User: What is the target, and where does the nanobody sit on it?

Target sequence: MFTNGVIKVGGRLAGIFTRSGHQLLILLGLLGVSDLATAHPHVFIDYSLQARVQGTQLVQLEARMVLDPFSTTNVMSQFDLNSNNQLDEDEKRQVIALLNESMEKTHYFFWMLKDDELVPMANIVITDAAVENKAVVYHLLIEPEAPVPLTSKVELSFLDPENYFDLAPVEKEALQFLGTTPCHYQAIDAMEADKRDLVPVDWITFSCKDS

Starting nanobody: DVQLVESGGGLVQAGGSLRVSCAASGRIDSRLVIGWFRQAPGKEREFVAAILVSVGIEYYADSVKGRFTISRDSAKNTVYLQMNSLKPEDTAVYYCAAHHFTVSFDPYDQNEYRYWGQGTQVTVSS

Predicted starting complex, target first:
């Protein structure tokens, strides 16, 4: 029996996420899966990021999260009432409100480390939900409390420690820089990630020239 | 990389049953999809069935629905195709294929699968 207060996650993320006996139930209506009895994912999301930079400082991120076809079908079956394969403005507003209400409790599955310590966030919020290329896509705005120096050891990922959601970066162009920067990103496959993580994590990392 | 080894092919009379197996090894994660394709002599290879191994979501070609069942065992690394009510037109080499699922992945399209086994012959006599 899993106790309240502690969920074992990757080594550096250990103790960060606490399950209080509330499942991610608020997302049930949007994603269509209510049973979390197994360690296997129920929802698959591929994500990409746009990073707004000023020199070597990261100012904000915008994430684009694409749902798998089954989760897309489930969302659309609940919210696309006129069957036009789109989310109307009222439908979109409902989806956004529900996501923000529920995902706030899970930190939007977003984790950023600077020198192996969590980076404080001023804001994380879903700003849009739409159908793009026949898939439901969520847009997320991520604002650190202060600009993050990419010359430090900076790593970010989306991770559900309960493994209900499997979130992975897209294979090509997982991150695009907005602004001029000497910095580059690298996507590190979960199977090649640091052994300090008890759960495989797909990290995006950064390196900068001459800064 | 994923390595795939098929087994269980053979000769069976029409109306009979046969089970083929696909053992997977190498890079196994929650995104692994294993599919079955078949190729009859002189024909293009066609989709039969697939399964998203971690969650058990199943896909079938219309021609085999109700007759074939794809499944996974409790060990998670082996996938089975149970073929019932076999017909002479089911005669083919059956190939196991695998891919690591992305949200744009089409399980019916053989060109989306990166890894392939050597195939196993299934022959249905009339």
């Amino acid at each position: 029996m899993f106790t309240n207060g502690v969920i074992k996650v990757g080594g550096r993320l250990a103790g960060i996420f606490t399950r209080s006996g509330h499942q991610l139930l608020i997302l049930l209506g949007l994603l269509g899966v209510s049973d979390l009895a197994t360690a296997h994912p129920h929802v698959f999301i591929d994500y990409s990021l746009q990073a707004r930079v000023q020199g070597t400082q990261l100012v904000q991120l915008e994430a684009r999260m694409v749902l798998d076809p089954f989760s897309t079908t489930n969302v659309m079956s609940q919210f696309d009432l006129n069957s036009n394969n789109q989310l109307d403005e009222d439908e979109k507003r409902q989806v956004i409100a529900l996501l923000n209400e529920s995902m706030e409790k899970t930190h939007y599955f977003f984790w950023m480390l600077k020198d192996d310590e969590l980076v404080p966030m001023a804001n994380i919020v879903i700003t849009d939900a739409a159908v793009e290329n026949k898939a439901v896509v969520y847009h997320l705005l991520i604002e650190p409390e202060a600009p993050v120096p990419l010359t430090s050891k900076v790593e970010l990922s989306f991770l559900d420690p309960e493994n209900y959601f499997d979130l992975a970066p897209v294979e090509k162009e997982a991150l695009q820089f907005l602004g001029t920067t000497p910095c580059h990103y690298q996507a590190i496959d979960a199977m090649e990630a640091d052994k300090r993580d008890l759960v495989p994590v797909d990290w995006i990392t950064f390196s900068c020239k001459d800064s | 990389d994923v390595q795939l080894v098929e087994s269980g092919g053979g000769l069976v009379q029409a109306g009979g049953s046969l089970r083929v197996s696909c053992a997977a090894s190498g890079r196994i994660d929650s995104r692994l999809v294993i599919g079955w394709f078949r190729q009859a002599p002189g024909k293009e290879r066609e989709f039969v069935a697939a399964i998203l191994v971690s969650v058990g979501i199943e896909y079938y070609a219309d021609s085999v629905k109700g007759r074939f069942t794809i499944s996974r065992d409790s060990a998670k690394n082996t996938v089975y195709l149970q073929m019932n009510s076999l017909k002479p037109e089911d005669t083919a080499v059956y190939y196991c294929a695998a891919h690591h699922f992305t949200v744009s992945f089409d399980p019916y399209d053989q060109n989306e699968y990166r890894y392939w086994g050597q195939g196993t012959q299934v022959t249905v006599s009339s």

Model: It is a DUF1007 domain-containing protein from Pseudomonadota. The site spans strands carrying target Phe44, Asp46, Val66 and Asp166, plus nearby loops and helices, and mixes hydrophobic and acidic side chains. All structures and outcomes here come from structure prediction, with no binding measurements behind them. Numbering is sequential along each chain, not by an antibody scheme.

User: What happens with Ser30→Leu and Thr102→Lys in the nanobody?

Model: Predicted affinity falls sharply. In CDR1, Ser30 lies against target Pro41 and hydrogen-bonds to Asp166, while Thr102 in CDR3 only grazes target Asp46 and Glu171. The variant has no reliable placement, and neither substitution can be blamed alone.

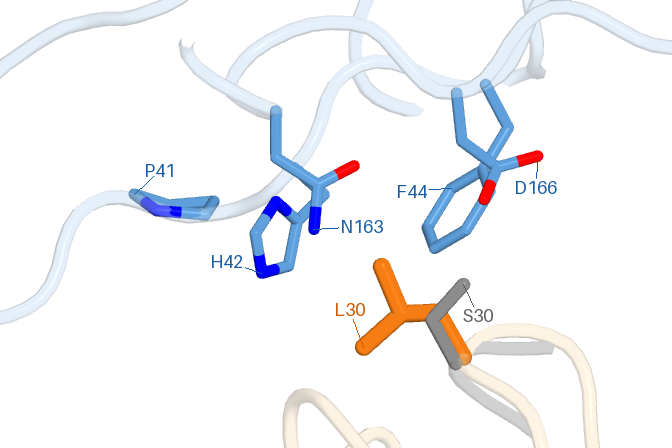
Ser30→Leu near target Pro41, Asn163 and Asp166, with the old side chain gray, the new one orange and target residues blue. In every panel, a dashed line is a polar contact in that particular model; the text counts only contacts that most of the models share.

User: And Ser30→Gly with Phe101→Leu?

Model: This variant is far less likely to bind, by the model, which cannot settle on a pose. Glycine lacks serine's hydroxyl, and leucine replaces a CDR3 ring that rests on target Phe44 and Asp68. Either loss could matter. The starting sequence remains the working design.

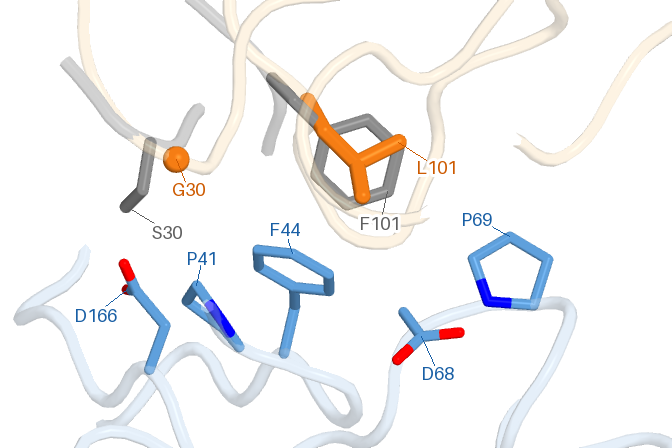
Ser30→Gly and Phe101→Leu with target Pro41, Phe44, Asp68 and Asp166.

User: What about Phe101→Tyr with Ser104→Asp, both in CDR3?

Model: Predicted affinity rises, and this becomes the working design. Tyr101 keeps the contact with target Phe44 but not Asp68. Ser104 has no steady partner, whereas Asp104 sits near the like charge of target Asp46. Binder Val103 gains contact with target Phe44, while binder Arg27 and Ile57 lose theirs with target Met191 and Phe70, respectively. These mixed changes do not readily explain the gain.

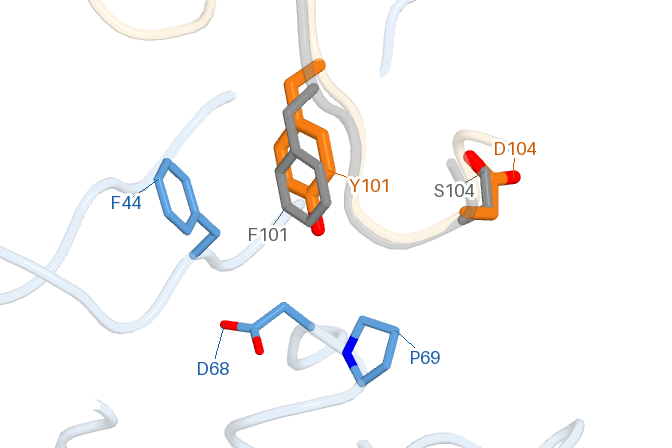
Phe101→Tyr and Ser104→Asp with target Phe44, Asp68 and Pro69.

User: How does Arg31→Leu in CDR1 fare?

Model: By the model, it is much less likely to bind. Arg31 lies against target Phe44, forms salt bridges with Asp46 and Asp166, and hydrogen-bonds to the backbone of Ile45 and Asp166. Leucine's side chain can make none of those polar links, which probably explains why no dependable pose emerges.

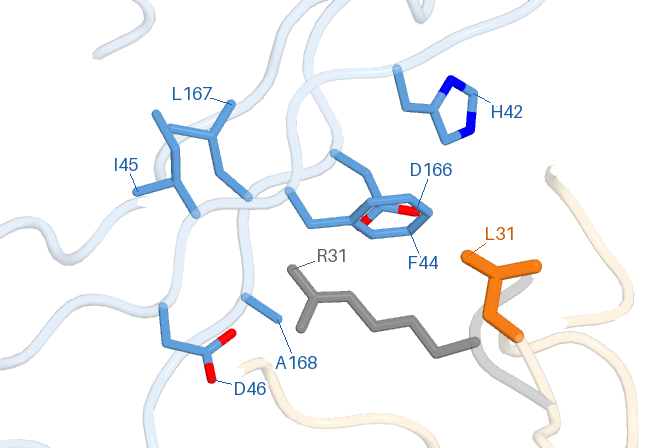
Arg31→Leu laid onto the earlier design's pose, with target Phe44, Asp46 and Asp166.

User: What do Ser30→Glu and Thr102→Asn do?

Model: They bring a large fall in predicted affinity. In the working design, Ser30 hydrogen-bonds to target Asp166 and Thr102 just brushes target Asp46. Glutamate may be too long here, but the pose is uncertain and the asparagine could also be responsible.

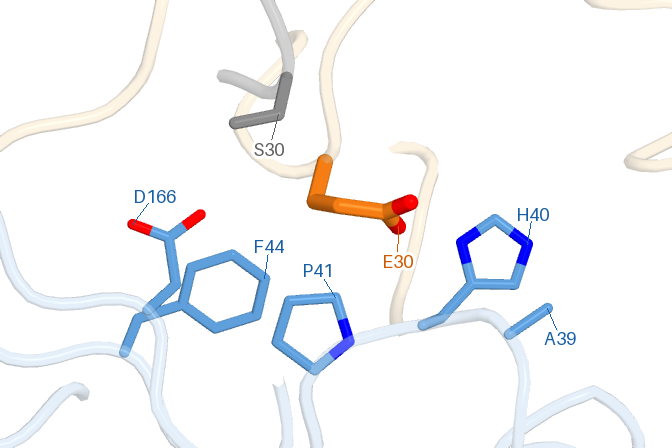
Ser30→Glu with target His40, Pro41 and Asp166.

User: And Val103→Gly in CDR3?

Model: Predicted affinity falls steeply. Val103 nestles against target Phe44, Ile45, Asp46, Val66, Leu67 and Asp68, and its backbone hydrogen-bonds to Asp46. The glycine variant cannot be placed with confidence. Removing the side chain plausibly empties this patch and loosens the backbone that makes the bond.

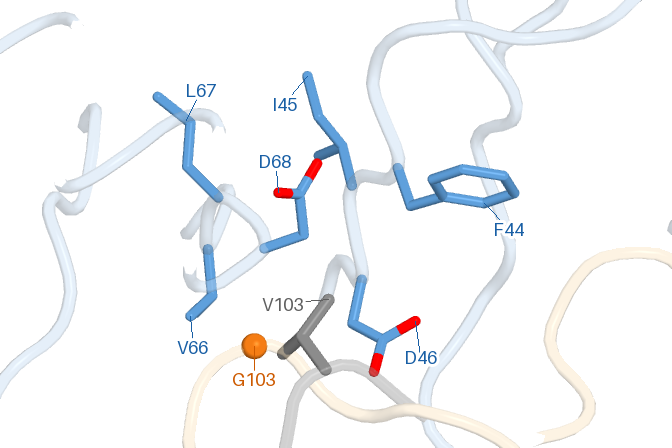
Val103→Gly with target Ile45, Asp46, Val66 and Leu67.

User: What about Arg31→Lys?

Model: The model makes binding far less likely and finds no convincing pose. Lysine keeps the positive charge, so charge alone seems insufficient. Arginine's flat guanidinium group donates hydrogen bonds in several directions, and a single amine probably cannot join target Asp46, Asp166 and the nearby backbone at once.

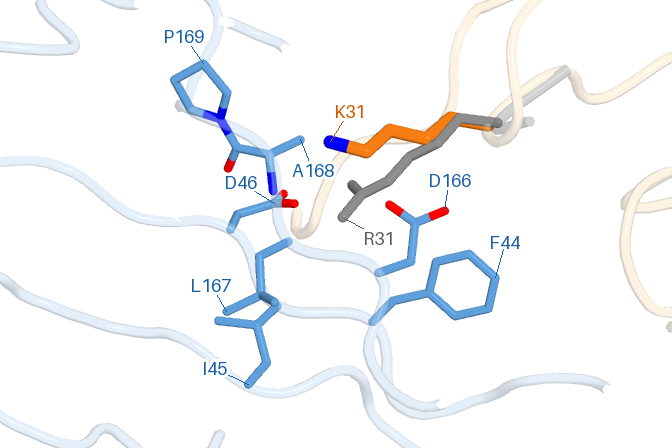
Arg31→Lys laid onto the earlier design's pose, with target Ile45, Asp46 and Asp166.

User: How about Val55→Phe with Tyr101→Met?

Model: Predicted affinity falls a long way. Val55 in CDR2 touches target His42 and Phe44, and Tyr101 also leans on Phe44. Added bulk at 55 or the missing ring at 101 could disturb that packing, but there is no trustworthy structure to show how.

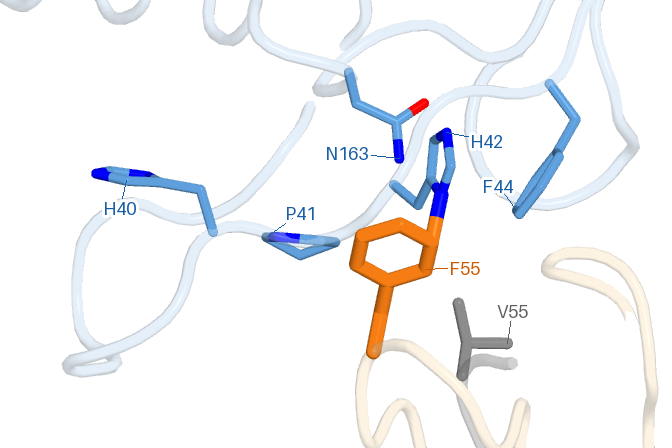
Val55→Phe with target Pro41, His42 and Phe44.

User: What does Ser30→Asp do?

Model: The variant is more likely to bind, by the model, and Asp30 joins the working design. It trades serine's hydrogen bond to target Asp166 for one to Asn163 and rests against Pro41. Binder Arg27 also regains contact with target Met191. These gains apparently outweigh having a negative charge near Asp166.

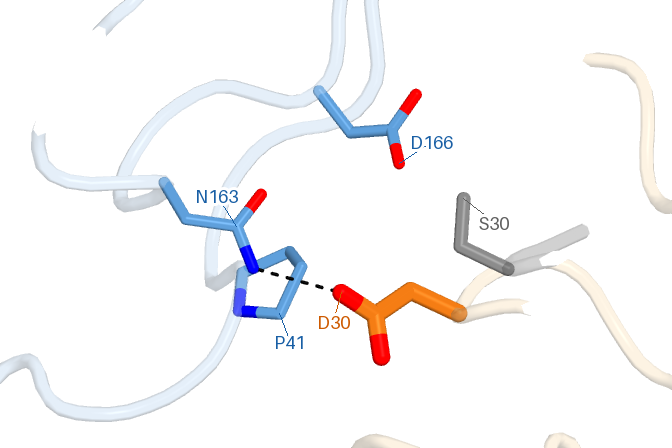
Ser30→Asp with target Pro41, Asn163 and Asp166.

User: And Val55→Ala with His100→Arg?

Model: Predicted affinity rises, so both are carried forward. Ala55 keeps valine's contact with target Phe44. In CDR3, His100 scarcely reaches target Glu171, whereas the longer, positively charged Arg100 forms a salt bridge with it. Binder Ser54 also gains a backbone hydrogen bond to target His40. The salt bridge is a plausible contributor, though neither substitution is tested alone.

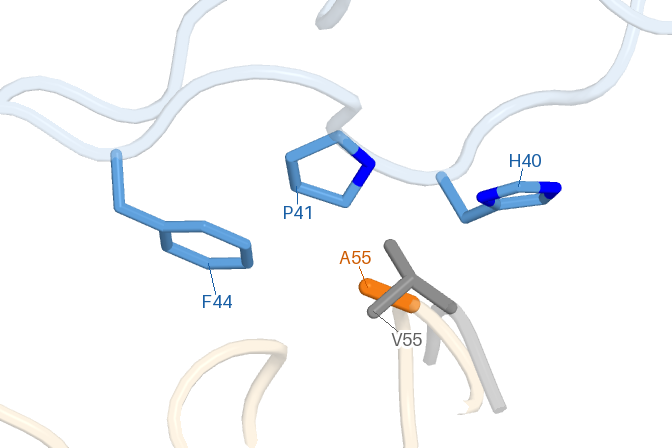
Val55→Ala with target His40, Pro41 and Phe44.

User: What happens with Ala55→Tyr?

Model: Binding is less likely, by the model, so alanine stays. Where alanine touches only target Phe44, tyrosine also reaches His42 and hydrogen-bonds to Asp166, and binder Ile57 gains contact with Phe44. However, binder Asp30 loses target Pro41 and Asn163, and binder Arg31 comes off Phe44. The large ring seems to win its contacts at CDR1's expense.

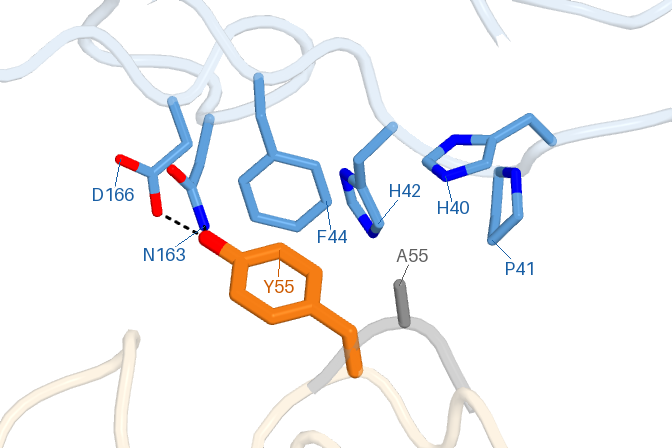
Ala55→Tyr with target His42, Phe44, Asn163 and Asp166.

User: How does Arg31→Ile fare?

Model: There is a steep fall in predicted affinity, and the pose becomes unreliable. Branched, nonpolar isoleucine cannot replace arginine's salt bridges to target Asp46 and Asp166. As with leucine, hydrophobic bulk appears to be no substitute for that polar network.

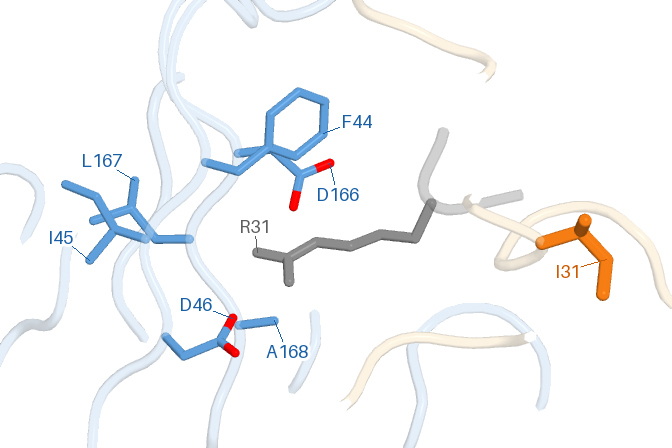
Arg31→Ile laid onto the earlier design's pose, with target Phe44, Asp46 and Asp166.

User: What about Ala55→Glu with Tyr101→Met?

Model: This pair is much less likely to bind, by the model. Both positions still touch target Phe44, and Glu55 adds contact with Pro41 and hydrogen bonds to His42. Yet binder Ser54 loses its bond to target His40, and binder Arg100 its salt bridge to target Glu171. Those losses may outweigh the local gains, though which substitution causes them is unresolved.

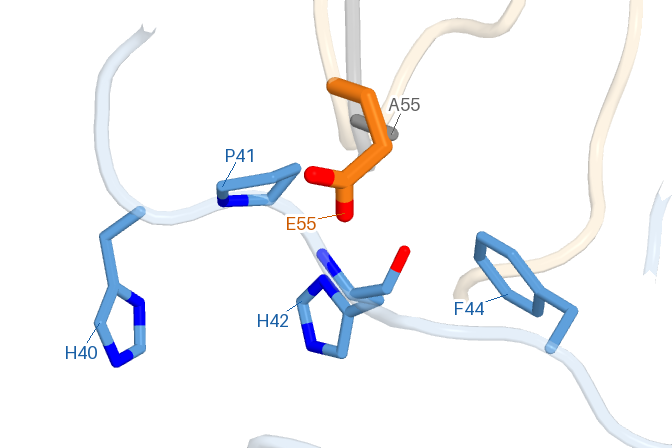
Ala55→Glu with target His40, Pro41, His42 and Phe44.

User: And Arg31→His with Val103→Arg?

Model: Predicted affinity falls heavily, with no credible pose. Histidine is probably too short, and too seldom charged, to bridge target Asp46 and Asp166. Arginine puts a long, charged chain where valine fits against target Val66 and Leu67. Either change might be enough.

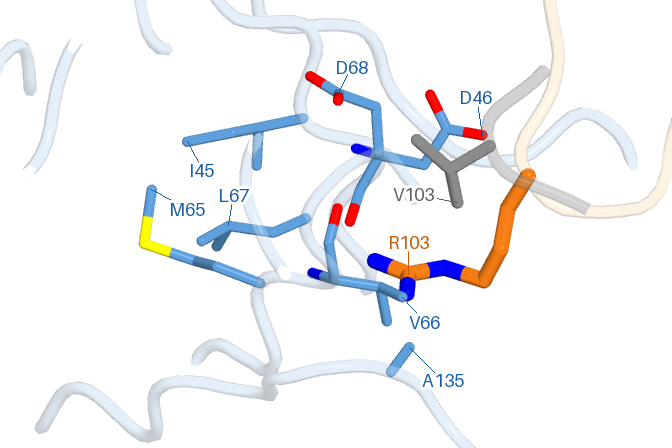
Val103→Arg laid onto the earlier design's pose, with target Ile45, Val66, Leu67 and Asp68.

User: What do Asp30→Ser and Tyr101→Phe do together?

Model: Predicted affinity falls, and the working design is unchanged. Ser30 returns to target Asp166, giving up Pro41 and Asn163, while Phe101 keeps target Phe44 and regains Asp68. This fits the earlier gain from Asp30 alone, but leaves the value of tyrosine's hydroxyl unsettled.

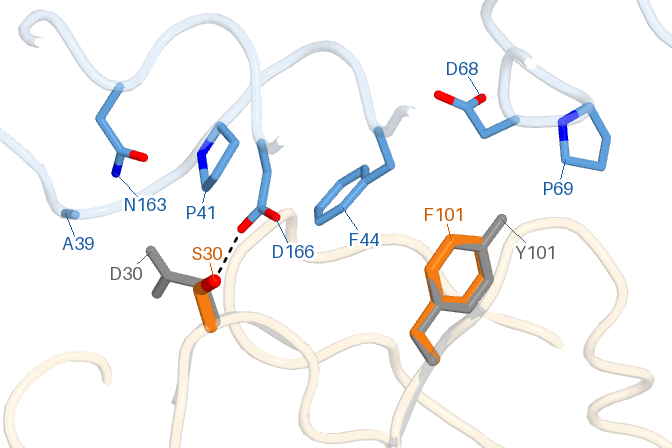
Asp30→Ser and Tyr101→Phe with target Pro41, Phe44, Asp68, Asn163 and Asp166.

User: Which design comes out best overall?

Model: The one carrying Ser30→Asp, Val55→Ala, His100→Arg, Phe101→Tyr and Ser104→Asp. By the model, it is far more likely to bind than the start, and its interface is confidently predicted.

Final nanobody: DVQLVESGGGLVQAGGSLRVSCAASGRIDDRLVIGWFRQAPGKEREFVAAILVSAGIEYYADSVKGRFTISRDSAKNTVYLQMNSLKPEDTAVYYCAAHRYTVDFDPYDQNEYRYWGQGTQVTVSS

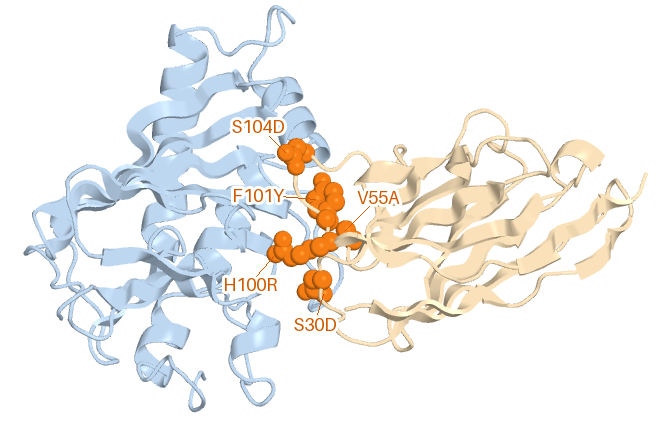
The whole final complex, with the target pale blue, the binder pale orange and side chains that differ from the start as orange spheres.

User: What does this target want from a binder?

Model: The predictions favor two anchors: arginine at binder position 31, bridging target Asp46 and Asp166, and a compact hydrophobic valine at 103, against the target strands around Ile45 and Val66. At binder position 30 they favor a short hydrogen-bonding side chain, with aspartate, which reaches target Asn163, ahead of serine.

With less certainty, since these come from paired substitutions, they favor binder Arg100 facing target Glu171, and an aromatic ring at 101 and a small residue at 55 against target Phe44. Binder Asp104 is carried along without a demonstrated benefit of its own.

They argue against replacing Arg31, even with lysine, against removing Val103's side chain, and against large residues at 55, whose new contacts can come at the cost of others across the interface.